# Side-chain substitutions in an antibody Fv modelled against a TusA family sulfurtransferase

The target was a TusA family sulfurtransferase from Thiomicrorhabdus indica, possibly a single domain of the protein. The site combined a loop carrying lysine, cysteine and proline with helical surfaces of mixed hydrophobic and polar character, and the binder was an antibody Fv. All structures and binding outcomes described here were computed, and none came from an assay.

Target sequence: MELEQLENQCQEHLNALGLKCPMPVIKLQQTARKLEKNAIISIDFDDPAGAKDIANWAKVNKHQIESLIDLEKGQRIYMSVLANKVTK

Starting Fv: VH: EVQLVESGGGLIQPGGSLRLSCSASEFTIGDYYMTWVRQAPGKGLEWVSIIHLSGTAYYADSVKGRFSISRDDSRNTLYLQMNSLRAEDTAVYYCARQIFGLSDYGLTSYFDIWGQGTMVTVSS VL: QSALTQPPSASGSPGQSVTISCTGTRSDVGRYNIGSWYQQHPGKAPKLIISEVNKRASGVPARFSGSKSGNRASLTVSGLQTEDEADYYCSSYDVSTRSEVFGTGTKVTVL

A model of the two together, with the target as the first chain:
Amino acid sequence: MELEQLENQCQEHLNALGLKCPMPVIKLQQTARKLEKNAIISIDFDDPAGAKDIANWAKVNKHQIESLIDLEKGQRIYMSVLANKVTK
Amino acid sequence: EVQLVESGGGLIQPGGSLRLSCSASEFTIGDYYMTWVRQAPGKGLEWVSIIHLSGTAYYADSVKGRFSISRDDSRNTLYLQMNSLRAEDTAVYYCARQIFGLSDYGLTSYFDIWGQGTMVTVSS
Amino acid sequence: QSALTQPPSASGSPGQSVTISCTGTRSDVGRYNIGSWYQQHPGKAPKLIISEVNKRASGVPARFSGSKSGNRASLTVSGLQTEDEADYYCSSYDVSTRSEVFGTGTKVTVL
Repeated sequence: MELEQLENQCQEHLNALGLKCPMPVIKLQQTARKLEKNAIISIDFDDPAGAKDIANWAKVNKHQIESLIDLEKGQRIYMSVLANKVTK
Repeated sequence: EVQLVESGGGLIQPGGSLRLSCSASEFTIGDYYMTWVRQAPGKGLEWVSIIHLSGTAYYADSVKGRFSISRDDSRNTLYLQMNSLRAEDTAVYYCARQIFGLSDYGLTSYFDIWGQGTMVTVSS
Repeated sequence: QSALTQPPSASGSPGQSVTISCTGTRSDVGRYNIGSWYQQHPGKAPKLIISEVNKRASGVPARFSGSKSGNRASLTVSGLQTEDEADYYCSSYDVSTRSEVFGTGTKVTVL
């Protein structure tokens, strides 16, 4: 999915800048639980271990990481909740 | 039922090495933050190490550089490799499943499942 | 890393109430969210009693309650019973060090 589509379809945006792991994952977990399948959610974070922590959590919970974007400070992940995907 | 079972404890001389194992039943160990906690005889609980979902590990200063936490998802088992053991490492070692949450009070953390522990004695 | 301080002991007769405090140091106020309590009988593993400041774990009797005010958390055991004689620990997660901190422990004696 292209970045413009992700931005337009994003239902929830979480701000985890300044928060250390595991806090970004905990915020995602609480929010994703309330969303429908295939909903788009984003999170900003700056813990250096954050992207890997989020990616592994998403994999275990069958969420699809759609994009990882470098920001001036930190990173943003766009994720699809419980997405049906072609697995490789 | 959900269980954790530690093994691998024993008597070892200072400078020796041991590897502790913690087998999980009825849940997948890689889905959780997993922690080792120890208790010296007659003393309180002391946090030792945590492994995050990412596989990134953090350690108490007292064991940093000597202990290594890891997991094997195919065996559903958590490990603690203990090297350069000292008398002060003598303790019962527990593995525990760690749960994080957010409440009205902020970030919360607790250990909902504990193993029964395995005794490590470091003595000359 | 900063310790969470508990009284070393507390006692009461059956049916009385006992309250155990758990306090972060002044420099740690706002750093620690003291939110969980563990009971440990001699020779046994710790057992979760309270999570999230005031949530009883499954199977824990209603006589156990938790609270927090400022940098101080409390565990209260009302209607004390002989089986409540044990060691009790509070704990909090320190995000800055990615570590758990346990309280110094309180031995509760039932007279």

Numbering runs sequentially along each chain and follows no antibody scheme. Binder residues are marked heavy or light. Each round introduced substitutions into the best design so far, called the reference, which was initially the starting Fv.

## CDR-H1, CDR-H2 and neighbouring loops

Round 1 combined heavy D31Y and L53S. Heavy Asp31, in CDR-H1, had rested against target Val60, while heavy Leu53, in CDR-H2, had contacted target Trp57 and formed a backbone hydrogen bond to target Asn56. Set against the reference, the variant was predicted to bind less well. It could not be placed reliably, so its contacts were unknown. Serine may have removed useful hydrophobic cover from the tryptophan, although the tyrosine could also have been responsible.

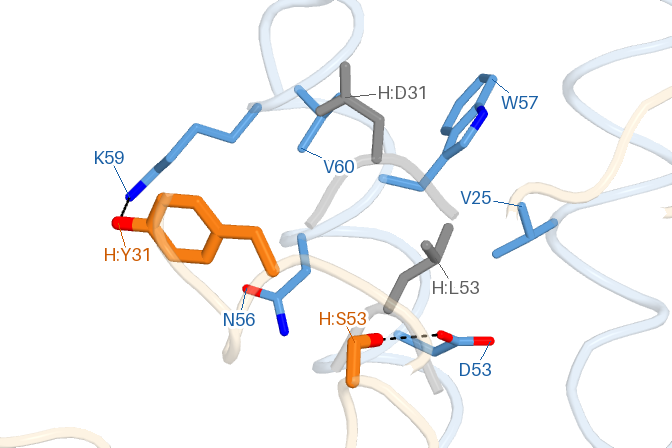
Heavy L53S and D31Y near target Asn56, Trp57 and Val60, with old side chains in gray, new ones in orange and target residues in blue. Throughout, dashed lines are the polar contacts of just the one model drawn; the text follows the consensus of the predictions, so the two can differ.

Round 2 introduced heavy G30A in CDR-H1 and heavy Y58F in CDR-H2, where neither original residue had made lasting contact with the target. The pair presumably made the binder inferior to the reference. The modelled binding mode was uncertain, and the earlier contacts offered no explanation.

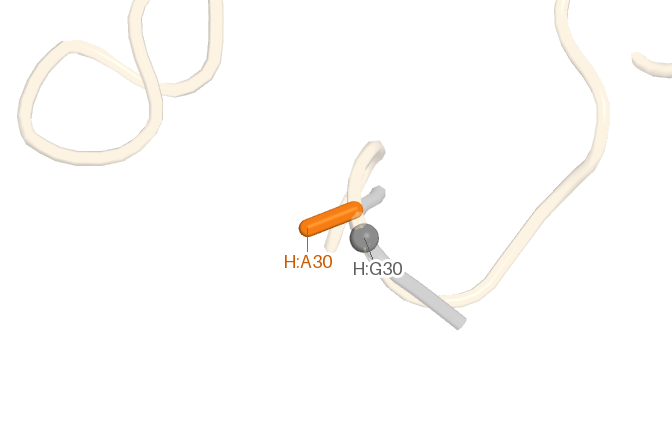
Heavy G30A, with no target residue near enough to be drawn.

Round 3 paired heavy S54T with heavy L102V. Heavy Ser54 had sat against target Lys52 and Asp53, with a backbone hydrogen bond to the latter, and heavy Leu102, in CDR-H3, had reached target Ile26 and Gln30. Relative to the reference, predicted binding deteriorated, and no dependable complex emerged. Both replacements branch close to the backbone, which might have crowded the first position or shortened the reach of the second.

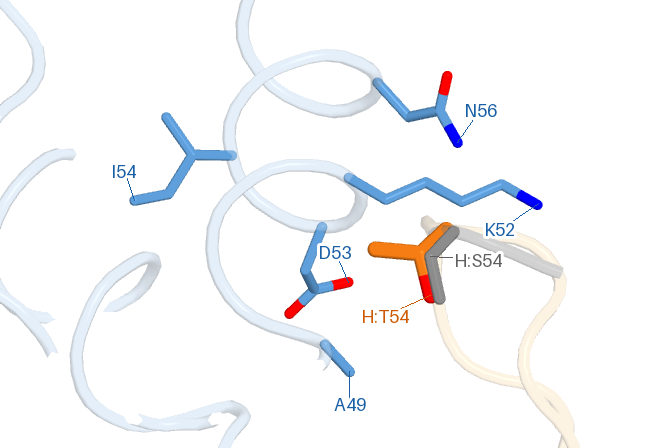
Heavy S54T overlaid on the reference pose, beside target Lys52, Asp53 and Asn56.

Round 4 made heavy S54L and light R98D. The serine had adjoined target Lys52 and Asp53. Light Arg98, in CDR-L3, had formed a salt bridge with target Asp47 while lying against the like-charged target Lys20. Computed binding weakened after these substitutions, and the orientation of the Fv was unresolved. Leucine may have been too bulky against the helix, and aspartate could have exchanged attraction to target Asp47 for repulsion.

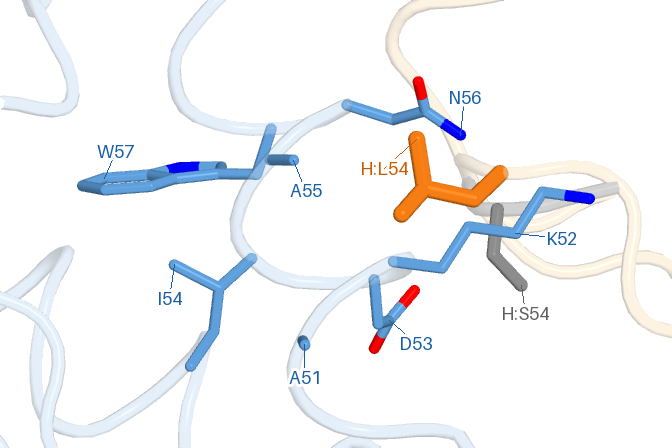
Heavy S54L overlaid on the reference pose, near target Lys52, Asp53 and Asn56.

Round 5 tested heavy L53F and S54R, replacing the leucine beside target Trp57 and the serine beside target Lys52 and Asp53. Compared with the reference, the variant was predicted to be inferior. Its contacts could not be assigned. Arginine might have been too long for the space the serine occupied, but this round could not separate its effect from that of phenylalanine.

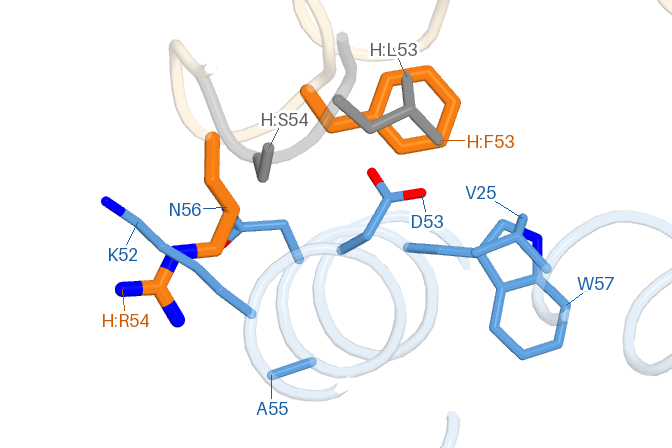
Heavy L53F and S54R overlaid on the reference pose, near target Lys52, Asp53, Asn56 and Trp57.

## CDR-L3 and the surroundings of target Cys21

Round 6 combined heavy I29V, at a CDR-H1 position without persistent target contact, with light R98Q, which replaced the arginine between target Lys20 and Asp47. In terms of predicted binding, the pair made the binder superior, and it became the reference. Heavy Val29 likewise stayed clear of the target. Light Gln98 gave up the salt bridge but still lay against target Lys20 and gained a hydrogen bond to the backbone of target Cys21. A neutral amide plausibly relieved charge repulsion while satisfying the loop backbone, though an indirect contribution from the valine was not excluded.

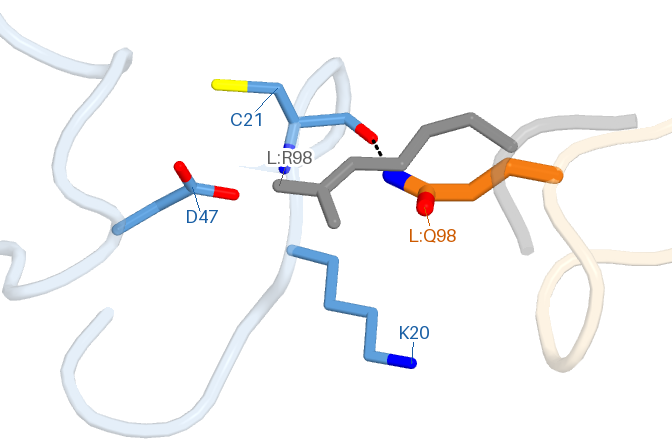
Light R98Q beside target Lys20, Cys21 and Asp47.

Round 7 introduced heavy G30E, Y33R and L107F. Heavy Gly30 had no regular partner, heavy Tyr33 had contacted target Pro22 and hydrogen-bonded to target Asp53, and heavy Leu107, in CDR-H3, had covered target Met23 and Ile26. Against the reference, modelled binding deteriorated sharply, with no trustworthy placement. Losing an aromatic face against the proline or crowding the methionine could each have contributed.

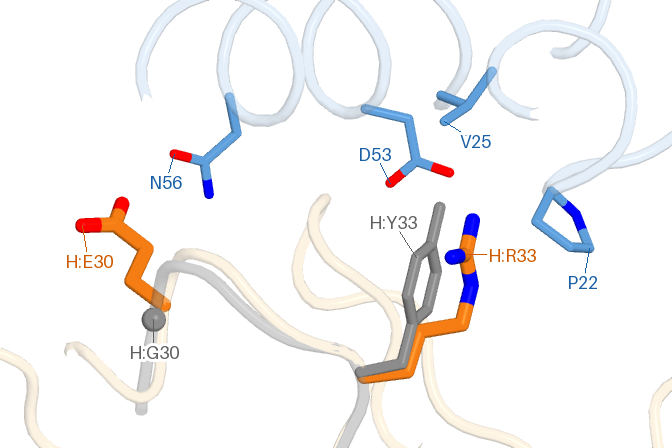
Heavy Y33R and G30E overlaid on the reference pose, with target Pro22, Val25, Asp53 and Asn56.

Round 8 made light Y93F and Q98P, both in CDR-L3. The tyrosine had leaned on target Pro22, and the glutamine had engaged target Lys20 and Cys21. Binding was predicted to decline, and the geometry of the complex remained doubtful. Proline cannot supply a side-chain hydrogen bond and may have distorted the loop. The effect of removing the tyrosine hydroxyl was not isolated.

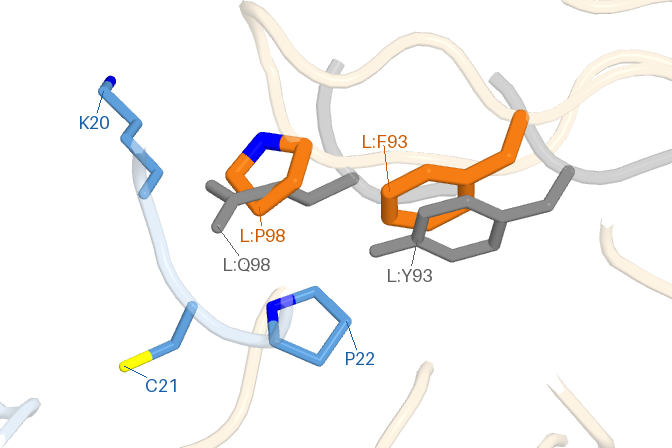
Light Q98P and Y93F with target Lys20, Cys21 and Pro22.

Round 9 paired heavy L107V, at the contact with target Met23 and Ile26, with light Q98W, at the contact with target Lys20 and Cys21. When set against the reference, the variant showed poorer computed binding. It adopted no well-defined position. Valine may have fallen short of the hydrophobic patch, and tryptophan may have been too large beside the target loop.

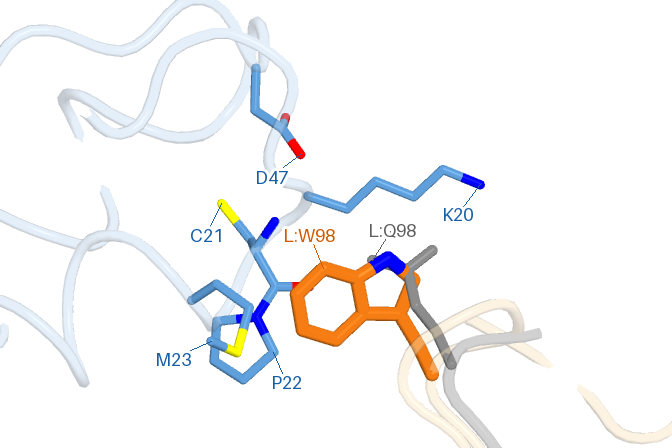
Light Q98W overlaid on the reference pose, near target Lys20, Cys21 and Asp47.

Round 10 tested heavy F111L, at a CDR-H3 position with no sustained target contact, and light Q98N, which shortened the amide bonded to target Cys21. These substitutions presumably left a weaker binder than the reference. The interface could not be modelled with confidence. Asparagine might not have reached the target backbone, or the loss of phenylalanine might have altered support for CDR-H3.

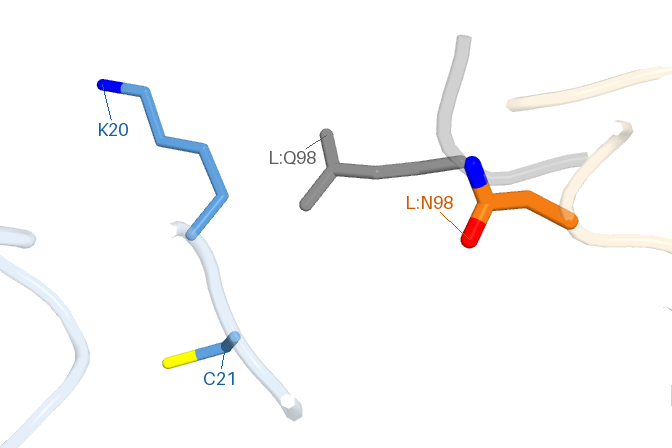
Light Q98N beside target Lys20 and Cys21.

## The heavy-chain loops and the target helices

Round 11 introduced heavy G101T alone, in CDR-H3, where glycine had only grazed target Ile26 and Gln29. Predicted binding improved relative to the reference, and the substitution was carried forward. Threonine made only marginal contact with target Ile26, but the adjacent heavy Leu102 gained contact with target Lys27. Because threonine allows fewer backbone conformations than glycine, the benefit may have come from steadying the loop.

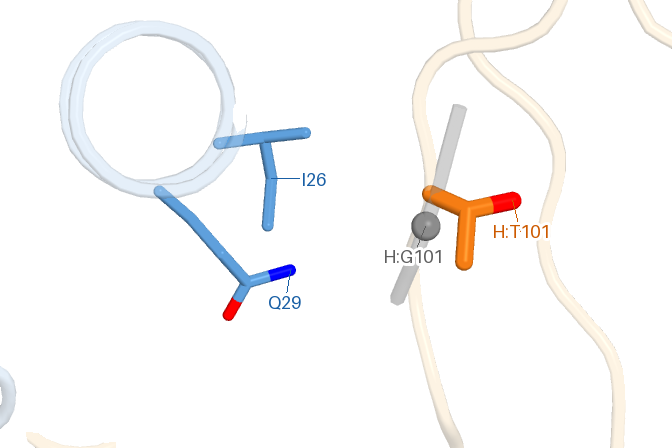
Heavy G101T near target Ile26 and Gln29.

Round 12 made the single substitution heavy S54D. In the current reference, the serine nestled against target Lys52 and Asp53 and formed backbone hydrogen bonds with both. Modelled binding deteriorated greatly, and no reliable arrangement was obtained. A carboxylate next to target Asp53 would probably be repelled. Since the variants carrying threonine, leucine or arginine here had also lost ground, albeit with other substitutions, limited space was a plausible common cause.

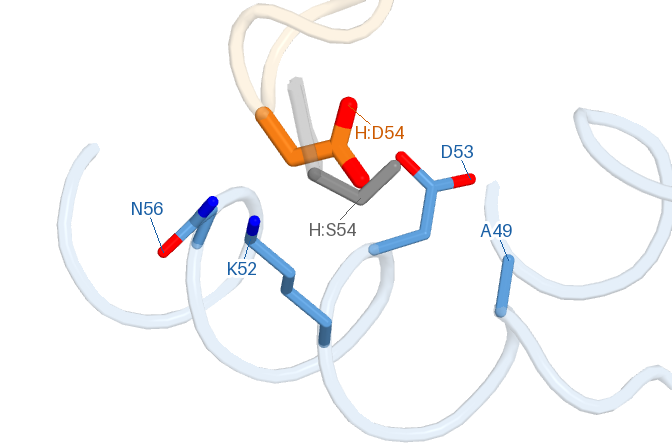
Heavy S54D beside target Ala49, Lys52, Asp53 and Asn56.

Round 13 combined heavy D31L, L53F and T56S. Heavy Asp31 had touched target Val60, and heavy Thr56, in CDR-H2, had brushed target Ala49. Heavy Leu53 had contacted target Trp57, with backbone hydrogen bonds to target Asp53 and Asn56. The variant was predicted to bind better than the reference and replaced it.

Heavy Leu31 and Ser56 kept their predecessors' contacts, while heavy Phe53 retained those of the leucine and extended to target Val60. Heavy Tyr33 lost its hydrogen bond to target Asp53, and heavy Leu102 lost contact with target Ile26 and Lys27. Fuller hydrophobic coverage around target Trp57 and Val60 may have outweighed these losses, though no substitution could be credited individually. The presence of heavy L53F here suggested that S54R had been the liability in round 5.

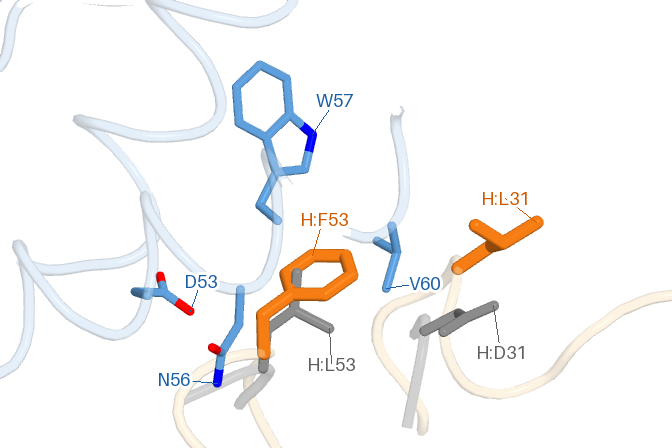
Heavy L53F and D31L with target Asp53, Asn56, Trp57 and Val60.

Round 14 introduced heavy H52F, T108L and Y110R. Heavy His52, in CDR-H2, had lain against target Cys21 and Pro22, whereas the two CDR-H3 residues had no consistent target contact. The set presumably made the binder far inferior to the reference. Heavy Phe52 kept the histidine's contacts and added target Asp53, and the CDR-H3 replacements remained unengaged. Heavy Phe53 gained target Val25 and heavy Leu107 gained target Pro22, while heavy Leu102 lost its packing against target Gln30. These contacts did not readily explain so large a decline, although a nonpolar ring beside a carboxylate or a reshaped CDR-H3 might have been costly.

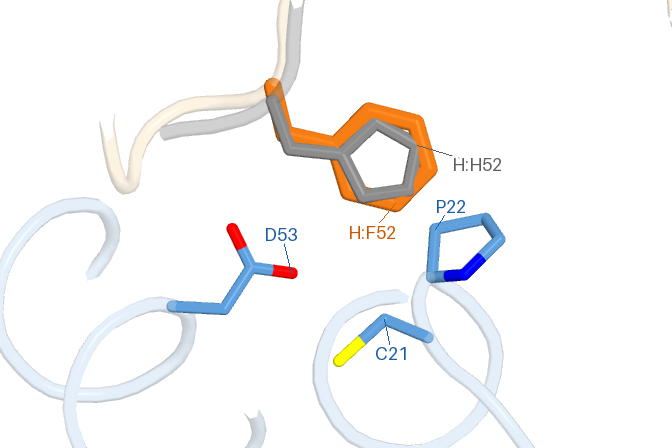
Heavy H52F beside target Cys21, Pro22 and Asp53.

Round 15 made heavy F53I, S54N and L102F. Heavy Phe53 had covered target Trp57 and Val60, and heavy Ser54 had adjoined target Lys52 and Asp53. Heavy Leu102 had contacted target Met23 and Gln30, with a backbone hydrogen bond to the latter. Relative to the reference, computed binding fell steeply, and the placement of the Fv was indeterminate. Reduced cover of the tryptophan, enlargement of the serine and a poorly fitting ring in CDR-H3 were all possible causes.

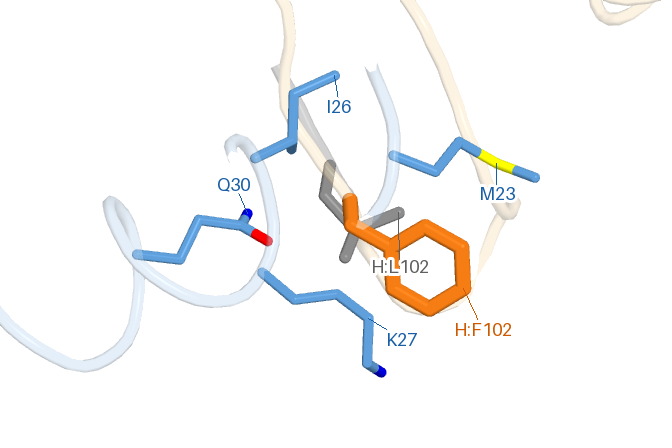
Heavy L102F near target Met23, Ile26, Lys27 and Gln30.

Round 16 paired heavy L31D, restoring the original residue beside target Val60, with heavy Y32D, at a CDR-H1 position lacking stable target contact. Binding after these substitutions was predicted to improve, and the variant became the reference. Heavy Asp31 still touched target Val60, and heavy Asp32 had no lasting partner. Heavy Phe53 gained packing against target Asp53 and lost it against target Val60. The contacts left the gain unexplained, although the added negative charge might have complemented nearby target lysines.

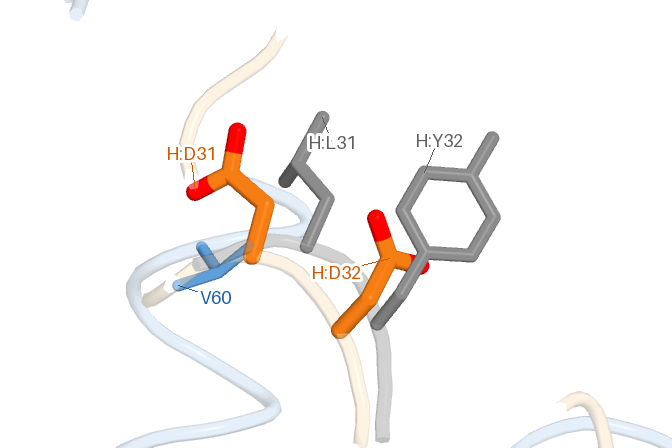
Heavy L31D and Y32D with target Val60.

## The assembled interface

The round 16 design was the best overall. It carried heavy I29V, Y32D, L53F, T56S and G101T together with light R98Q. Its interface was modelled with confidence, and its predicted binding was far better than that of the starting Fv.

Final Fv: VH: EVQLVESGGGLIQPGGSLRLSCSASEFTVGDDYMTWVRQAPGKGLEWVSIIHFSGSAYYADSVKGRFSISRDDSRNTLYLQMNSLRAEDTAVYYCARQIFTLSDYGLTSYFDIWGQGTMVTVSS VL: QSALTQPPSASGSPGQSVTISCTGTRSDVGRYNIGSWYQQHPGKAPKLIISEVNKRASGVPARFSGSKSGNRASLTVSGLQTEDEADYYCSSYDVSTQSEVFGTGTKVTVL

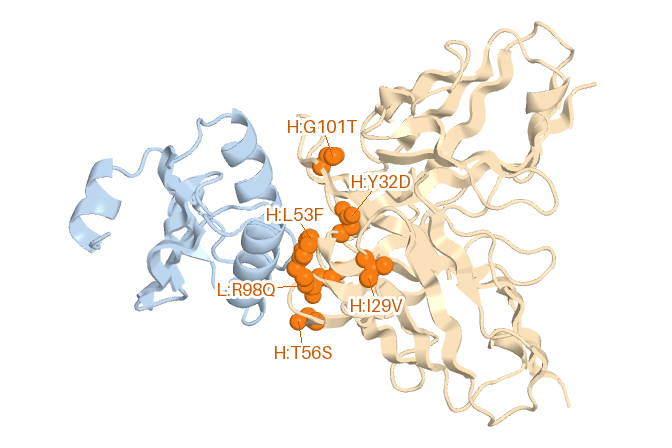
The final complex, with the target in pale blue, the binder in pale orange and side chains that differ from the start as orange spheres.

The predictions favored enclosing target Pro22 with rings, supplied by heavy Tyr33, His52 and Phe100 and light Tyr93. Beside target Lys20, they favored a neutral glutamine at light 98, long enough to hydrogen-bond to the backbone of target Cys21, while light Ser96 made a backbone hydrogen bond to the lysine. On the helix bearing target Met23, Ile26 and Gln30, they favored leucines at heavy 102 and 107, with threonine over glycine at heavy 101. On the other helix, they favored a large hydrophobic residue such as phenylalanine at heavy 53 against target Trp57, and a small serine at heavy 54, both anchored by backbone hydrogen bonds. Target Val60 did not appear to require a hydrophobic partner at heavy 31.

The clearest feature to avoid was aspartate at heavy 54, next to target Asp53. The predictions also disfavored designs with other larger residues there, with valine or phenylalanine replacing either CDR-H3 leucine, or with charged, bulky, shortened or proline residues at light 98. Those preferences were less certain because each such substitution was tested alongside others.